# Mutating a minibinder against Sigma-70 region 4

The starting design was a 66-residue helical minibinder that laid its first two helices against a helical face of its target, Sigma-70, region 4, from Lachnospiraceae.

Target: MEKDLLEQVYMEYMKPVYLYLFSLCHSHETAEDLTQETFLRALCSLEQTERILPWLLRVAKNLYIDVWRRERASRMQQERELTDEEEEILEQLIKKEQNRRLYGTILCLSDREREAVVLYYFAGFSQEEIGRQMEIGHGNVRVILHRAKRKLKEMLKESDGKRHGGSDTKRRV

Starting design: MEYIKILVRVAAKSDDEFFQKMMIRQMIKYARKNGIPLDEIEKLLKPYDDELAEKFKEVRKALEKQ

The predicted pose of the binder on its target:
């Protein structure tokens, strides 16, 4: 059975590339289009000696920046609620409900905090890799991640801690 | 057409319906952007799996309704 390197690259990396782009642009249509363009460029330019995911996310971010520049006069949203379609897509991409809830909370963070946290939790980057991707110093990455983790803990705790005095009989599936 | 053939192979080797449909959406978007007739893509899919060709028709119809 012959294995196609392209099949491996798509199957292993399409999900983290999409999730990274969606966290940047907050649009399924844009994230899907940029995901495709990222992989088209990989087919032409990716060398086998490269770390594949860091290379893909560098390309993805550069494509996002080009789109952002073209659309910045007409775009303003940083925080918004997921559409039903977007929620369904995330259910298919992120199988564990706990991780989906985390990703949704991450989308509410500021731009730098959101990018750093998505790279850390969903792309599996080290702090050094995050610093290279975001073009910030290692000390700044550590500070950003610490602040973001604290905000996430508070946001998740508030949604869990409601209605203690009423009842404890809620069932979770 | 080279890119589309690659996506056809990726979709045909996957058993994940969601992943297959995402690949099909990418085929259609690329084909429309590059002037490739969608019927030619369906011809490429049929030798691999009749079910995959049916999914292609399903996704094509859904995108036309949006």
């Amino acid at each position: 059975m012959e294995k196609d390197l392209l099949e491996q690259v798509y199957m292993e990396y399409m999900k983290p590339v999409y999730l990274y782009l969606f966290s940047l642009c907050h649009s399924h249509e844009t994230a899907e289009d940029l995901t495709q363009e990222t992989f088209l460029r990989a087919l032409c330019s990716l060398e086998q000696t490269e770390r594949i995911l860091p290379w893909l996310l560098r390309v993805a971010k550069n494509l996002y920046i080009d789109v952002w520049r073209r659309e910045r006069a007409s775009r303003m949203q940083q925080e918004r609620e997921l559409t039903d379609e977007e929620e369904e897509i995330l259910e298919q991409l992120i199988k564990k409900e706990q991780n989906r809830r985390l990703y949704g909370t991450i989308l509410c963070l500021s731009d730098r905090e959101r990018e750093a946290v998505v790279l850390y939790y969903f792309a599996g980057f080290s702090q050094e890799e995050i610093g290279r991707q975001m073009e910030i110093g290692h000390g700044n990455v550590r500070v950003i991640l610490h602040r973001a983790k604290r905000k996430l803990k508070e946001m998740l705790k508030e949604s869990d801690g409601k209605r203690h005095g009423g009842s404890d009989t809620k069932r979770r599936v | 057409m080279e890119y589309i053939k690659i996506l056809v192979r990726v979709a045909a080797k996957s058993d994940d319906e969601f992943f297959q449909k995402m690949m099909i959406r990418q085929m259609i978007k690329y084909a429309r952007k590059n002037g490739i007739p969608l019927d030619e893509i369906e011809k490429l899919l049929k030798p691999y799996d009749d079910e995959l060709a049916e999914k292609f028709k399903e996704v094509r119809k859904a995108l036309e309704k949006q």

Binder helix 1 ran past the target's D4, L6, E7 and Y10, while helix 2 covered its M11 and M14 and reached the acidic E32 and D33. Each mutant was made from the best design so far, the incumbent, and compared with it. All structures and outcomes here came from computational prediction, not from an assay.

## 1. F19Y/Y30N

Binder F19 packed against target M11 and M14, and binder Y30 against target L40. The variant was predicted to be affinity-lowering. It had no reliable binding pose, and the two mutations could not be judged separately, although asparagine is a small, polar substitute for a ring resting on leucine.

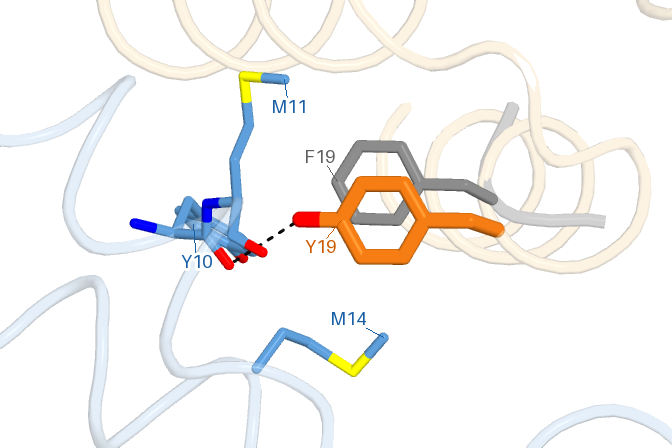
F19Y near target Y10, M11 and M14, with the old side chain gray, the new one orange and target residues blue. Each close-up shows one of several predicted models, with close polar atoms joined by dashes; only those that persist from model to model count as bonds in the text.

## 2. I6V

Binder I6, in helix 1, leaned on target L6. I6V was expected to leave affinity essentially intact. Valine touched target K3, L6 and E7, suggesting that a smaller branched side chain could fill the same role.

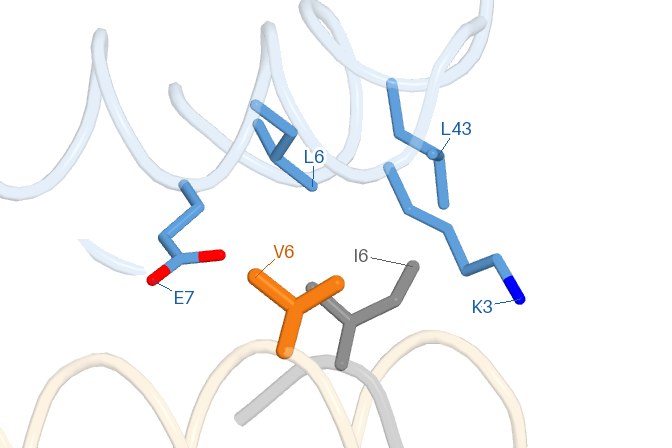
I6V beside target K3, L6, E7 and L43.

## 3. R9K/V10K

Binder R9 formed a salt bridge with target D4, and binder V10 packed against target E7. The modelled outcome was a severely destabilized complex, with no dependable pose. R9K kept its charge, so a long, charged lysine replacing the compact valine seemed the likelier culprit, but neither was tested alone.

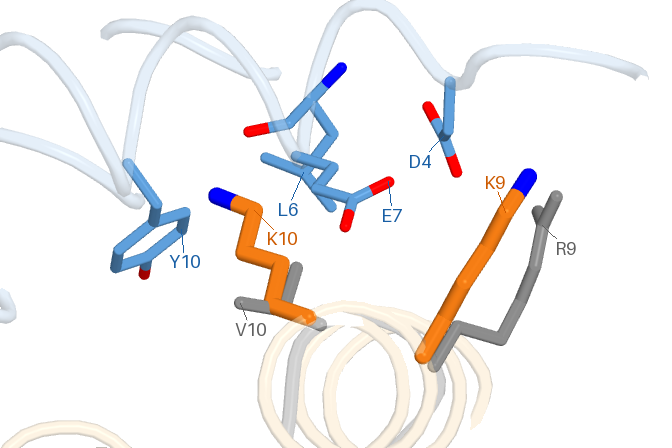
R9K/V10K laid onto the earlier design's pose, near target D4, L6, E7 and Y10.

## 4. I6V/M22Q

Binder I6 contacted target L6, and binder M22, in helix 2, lay against target M14. This variant was computed to be affinity-lowering. V6 sat as in mutant 2, while Q22 left M14 and hydrogen-bonded to target E32. Since I6V alone was neutral, M22Q probably bore the cost, with a polar contact failing to repay lost hydrophobic packing.

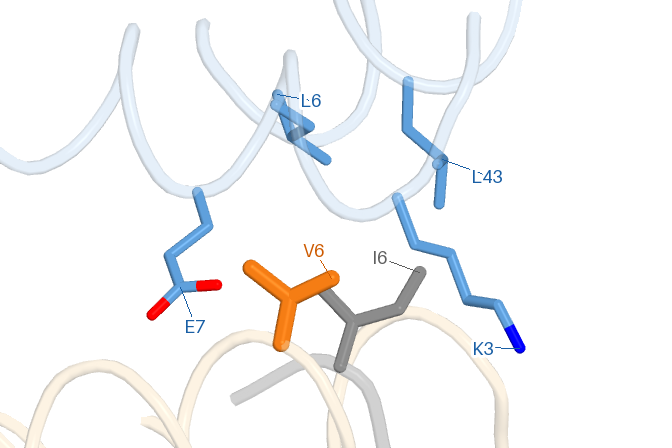
I6V in the double mutant, with target K3, L6, E7 and L43.

## 5. F19Y

Here only binder F19, the ring against target M11 and M14, was changed. F19Y was expected to raise affinity, and it became the incumbent. Tyrosine still packed on M14 and added a hydrogen bond to the backbone of target Y10, so the hydroxyl plausibly supplied an anchor without sacrificing the ring. In hindsight, Y30N was the likely liability in mutant 1.

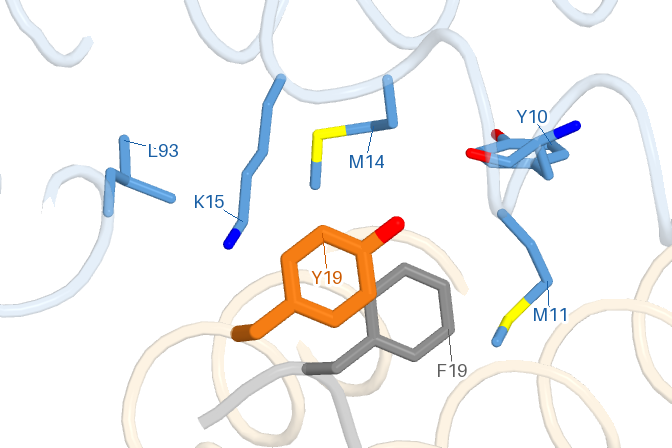
F19Y among target Y10, M11, M14, K15 and L93.

## 6. Y3H

Binder Y3 hydrogen-bonded to target Y10 and Q36 and packed against Y10, L40 and L43. In the prediction, Y3H greatly destabilized the complex. Histidine kept those packing partners and the Y10 bond but lost Q36. Binder I6 gained contact with target Y10, while binder Q26 lost its hydrogen bond to it. The shorter, more polar ring probably could not span the site as tyrosine did.

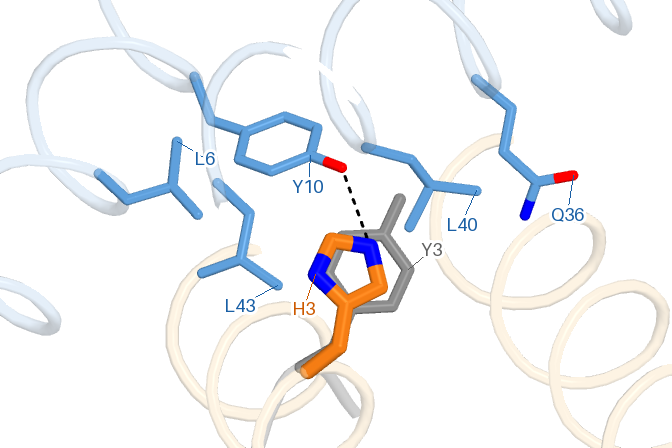
Y3H with target L6, Y10, Q36, L40 and L43.

## 7. E2R/V10L

Binder E2 formed a salt bridge with target K3, and binder V10 nestled among target E7, Y10 and M11. The variant was predicted to be affinity-lowering. R2 made no lasting contact. L10 kept valine's partners, but binder K13 lost target M11, binder M23 lost target M14, and binder Y19 lost its backbone hydrogen bond. Leucine's bulk may have displaced these neighbours, or the charge reversal beside K3 may have hurt.

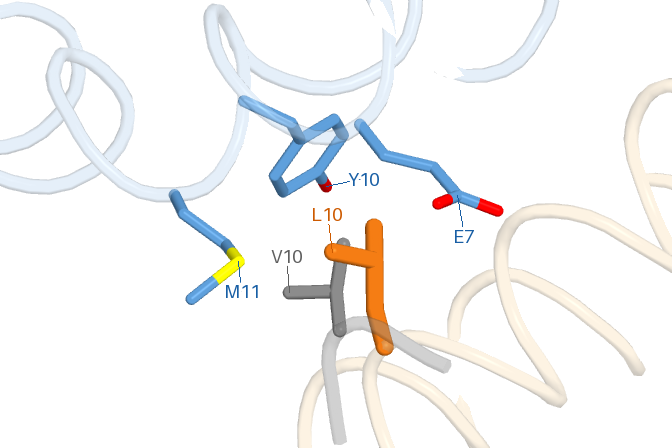
V10L against target E7, Y10 and M11.

## 8. K43E/Y48E

Binder K43 and Y48, in helix 3, had no persistent contact with the target. The mutations were expected to leave affinity about the same. Neither glutamate reached the target, which probably explained the tolerance.

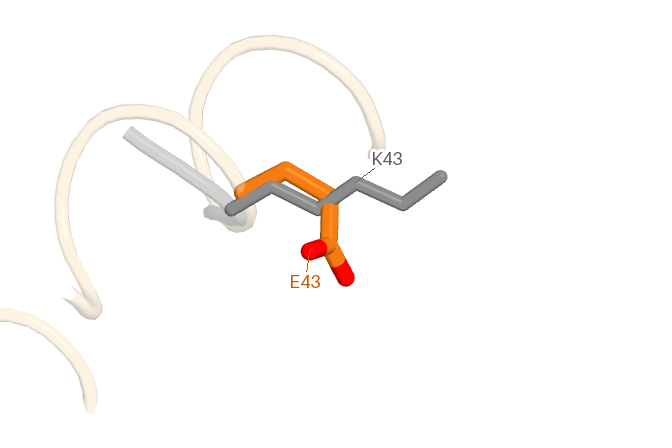
K43E, with no target residue close enough to be drawn.

## 9. E2V/L7R

Binder E2 paired with target K3, and binder L7 packed against target Y10. The computed outcome was a sharply destabilized complex, without a trustworthy pose. Forcing a charged arginine into a hydrophobic contact was a plausible cause, though the removal of E2's charge could also have contributed.

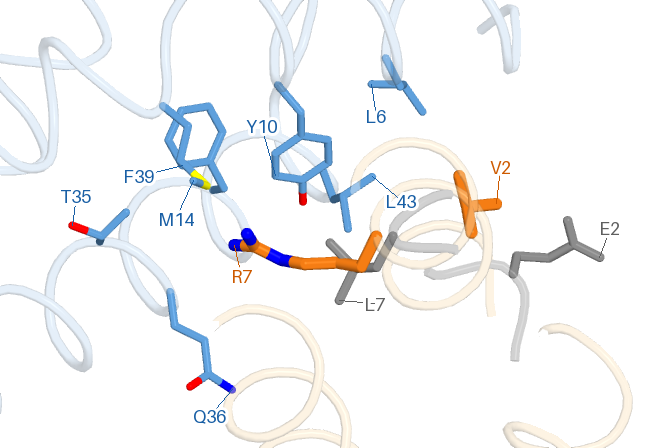
E2V/L7R near target L6, Y10, M14, Q36 and L43.

## 10. R25D

Binder R25, in helix 2, lay along target E32 and formed a salt bridge with it. Variant R25D was modelled as affinity-lowering. Aspartate placed a negative charge near E32, presumably turning attraction into repulsion, and binder Y3 also lost its hydrogen bond to target Q36.

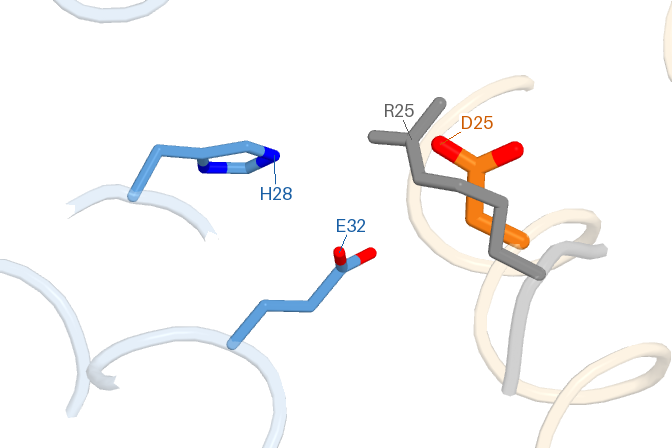
R25D facing target H28 and E32.

## 11. E2Q/R25I

Binder E2 and R25 made salt bridges to target K3 and E32, respectively. Replacing both was expected to lower affinity drastically, and no convincing pose emerged. Neutral side chains could form neither bridge. Because the drop exceeded that of R25D, losing the arginine was probably only part of the explanation.

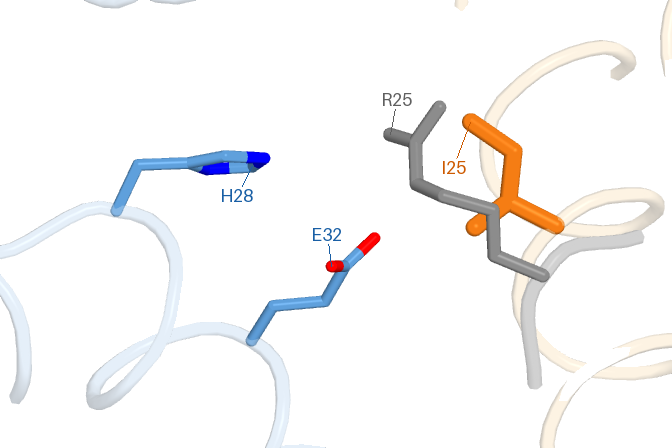
R25I beside target H28 and E32.

## 12. L7D

Binder L7 rested on target Y10. In the model, L7D severely destabilized the complex and left no credible pose. Burying a carboxylate is costly, and aspartate offers little surface to an aromatic ring. Together with mutant 9, this suggested that position 7 tolerated charge of either sign poorly.

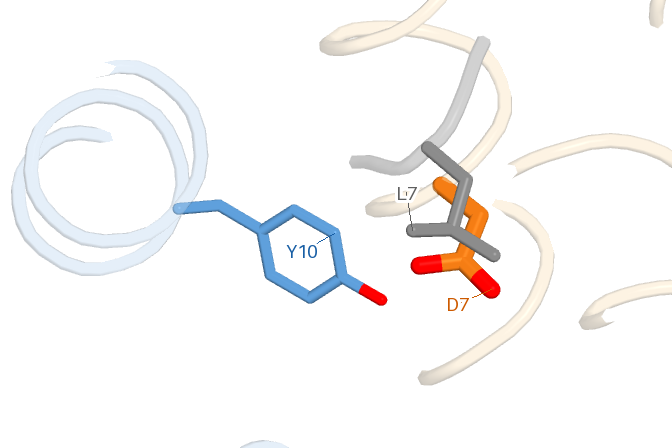
L7D next to target Y10.

## 13. K5E/S14E

Neither binder K5, in helix 1, nor binder S14, in the following loop, held steady contact with the target. The variant was predicted to be strongly affinity-enhancing and became the incumbent, retaining F19Y.

E14 formed a salt bridge with target K15, while E5 only grazed target K3. Binder F18 gained packing on target Y18, binder Y19 reached target K15, and binder R25 hydrogen-bonded to target H28. Meanwhile, binder Y3 let go of target Y10 and L43. Better charge matching with the target's lysines may have reseated the binder, but neither mutation was isolated.

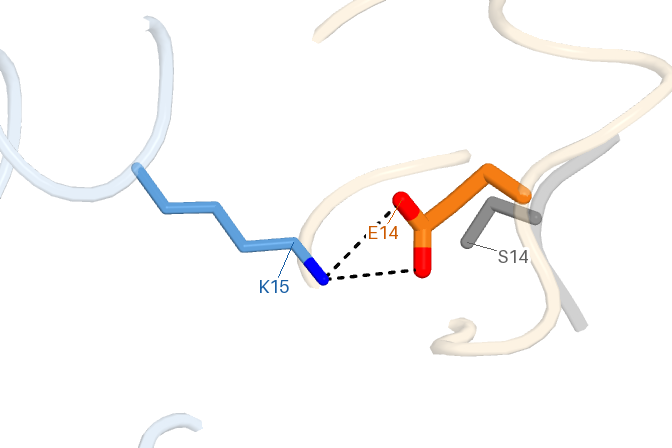
S14E with target K15.

## 14. E2F/D50P

In this incumbent, binder E2 merely packed against target K3, and binder D50, in helix 4, made no regular target contact. The pair was expected to leave affinity largely intact. F2 touched target K3 and L6, while P50 stayed off the interface. Binder E5 and R9 gained salt bridges to target K3 and D4, and binder Y3 regained target L43, but binder I6 lost target E7. These contacts did not explain the lack of improvement.

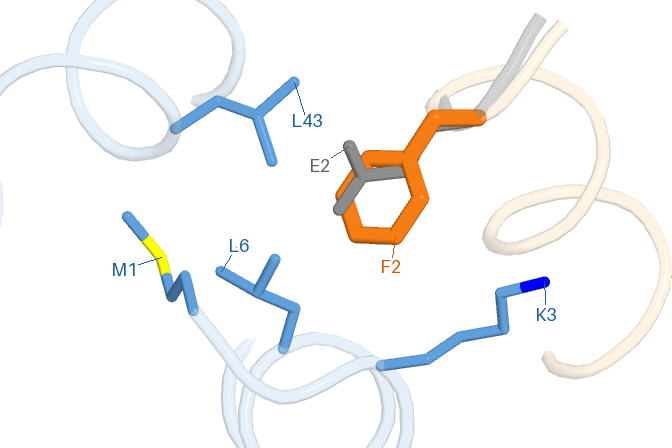
E2F near target M1, K3, L6 and L43.

## 15. E2F/I6V

Binder E2 touched target K3, and binder I6 touched target K3, L6 and E7. The computed outcome was a complex of little-changed stability. F2 packed against the target's E2, K3 and L43, and V6 kept isoleucine's partners. The E5 and R9 bridges reappeared, joined by one from binder D16 to target K95. Such exposed charge pairs may have added little, since water competes for them.

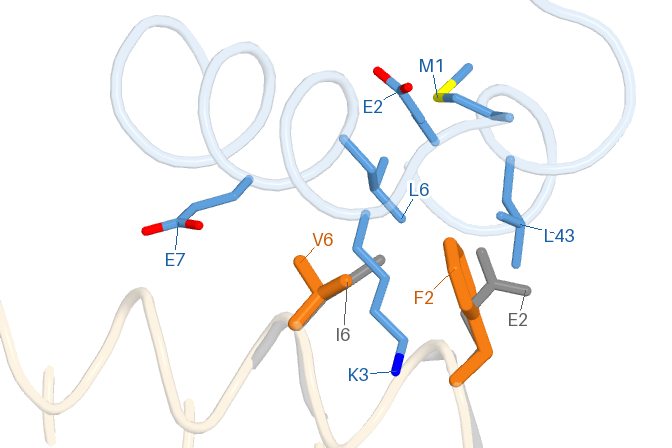
E2F/I6V with target E2, K3, L6, E7 and L43.

## 16. I6V

Binder I6, against target K3, L6 and E7, was shortened on its own in this background. The variant was predicted to be affinity-preserving. Valine lost K3 but held L6 and E7, again suggesting that the extra carbon was dispensable.

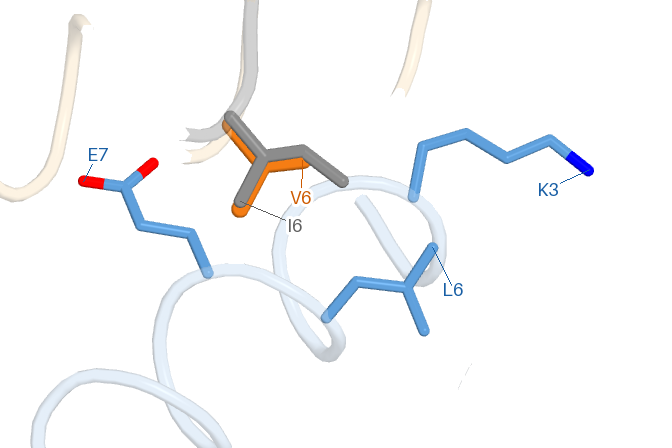
I6V alongside target K3, L6 and E7.

## 17. E2F

Binder E2, which lay against target K3, was replaced alone. E2F was expected to leave affinity much as it was. The ring packed on target K3 and L6, with the same gains at binder Y3, E5 and R9 as in mutant 14. With E5 available to pair with K3, an acid at position 2 was perhaps unnecessary.

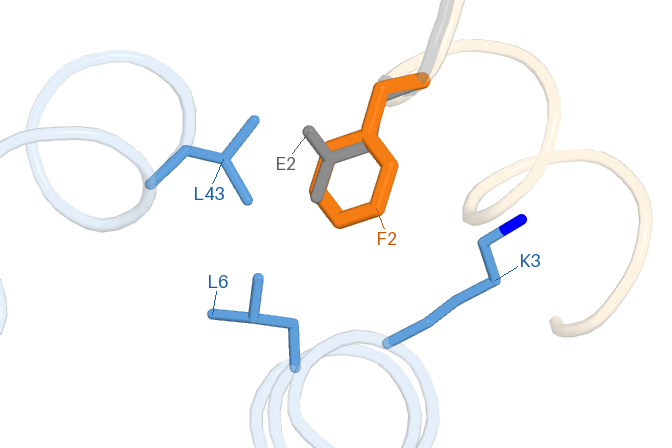
E2F beside target K3, L6 and L43.

## 18. M23L

Binder M23, in helix 2, packed against target Y10. In the prediction, M23L left the complex about as stable as before. Leucine touched target Y10 and M14, and binder Y3 recovered its packing and hydrogen bond with Y10, while binder Q26 lost a bond to the backbone of target E32. Either hydrophobic side chain apparently served.

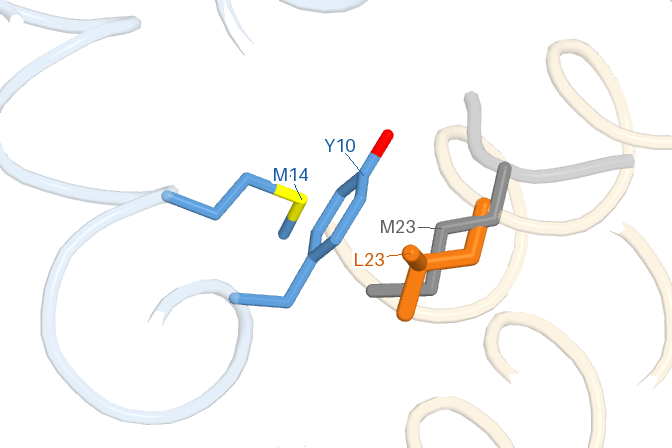
M23L against target Y10 and M14.

## What the target wants from a binder

The best design was mutant 13, carrying K5E/S14E/F19Y. Its modelled interface was confident, and it was predicted to bind far better than the start.

Final design: MEYIEILVRVAAKEDDEFYQKMMIRQMIKYARKNGIPLDEIEKLLKPYDDELAEKFKEVRKALEKQ

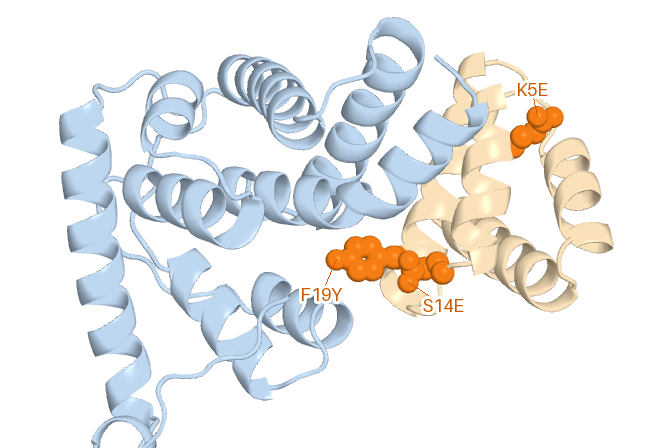
The whole final complex, with the target pale blue, the binder pale orange and side chains that differ from the start as orange spheres.

The predictions favored a hydrophobic core over target Y10, M11 and M14, with leucine at binder position 7, a compact valine at 10 and methionine or leucine at 23. Position 6 accepted isoleucine or valine, and methionine was preferred to glutamine at 22. Aromatic binder residues flanked this core: Y3 at target Q36 and L40, Y30 at L40, and Y19 at M14, K15 and L93. Binder F18, against target Y18, I89 and L93, was never varied.

Around the rim, the models favored complementary charge. Basic binder residues R9, K13, R25 and K29 faced target E7, E32 and D33, while the jointly introduced E5 and E14 lay near target K3 and K15. Position 2 accepted phenylalanine in the final background, and the changes tried in helices 3 and 4 made little difference.

The predictions argued most directly against charge at binder position 7, histidine at 3 and an acid at 25. Less certainly, because the evidence came from double mutants, they disfavored longer side chains at 10 and polar replacements at 22 and 30.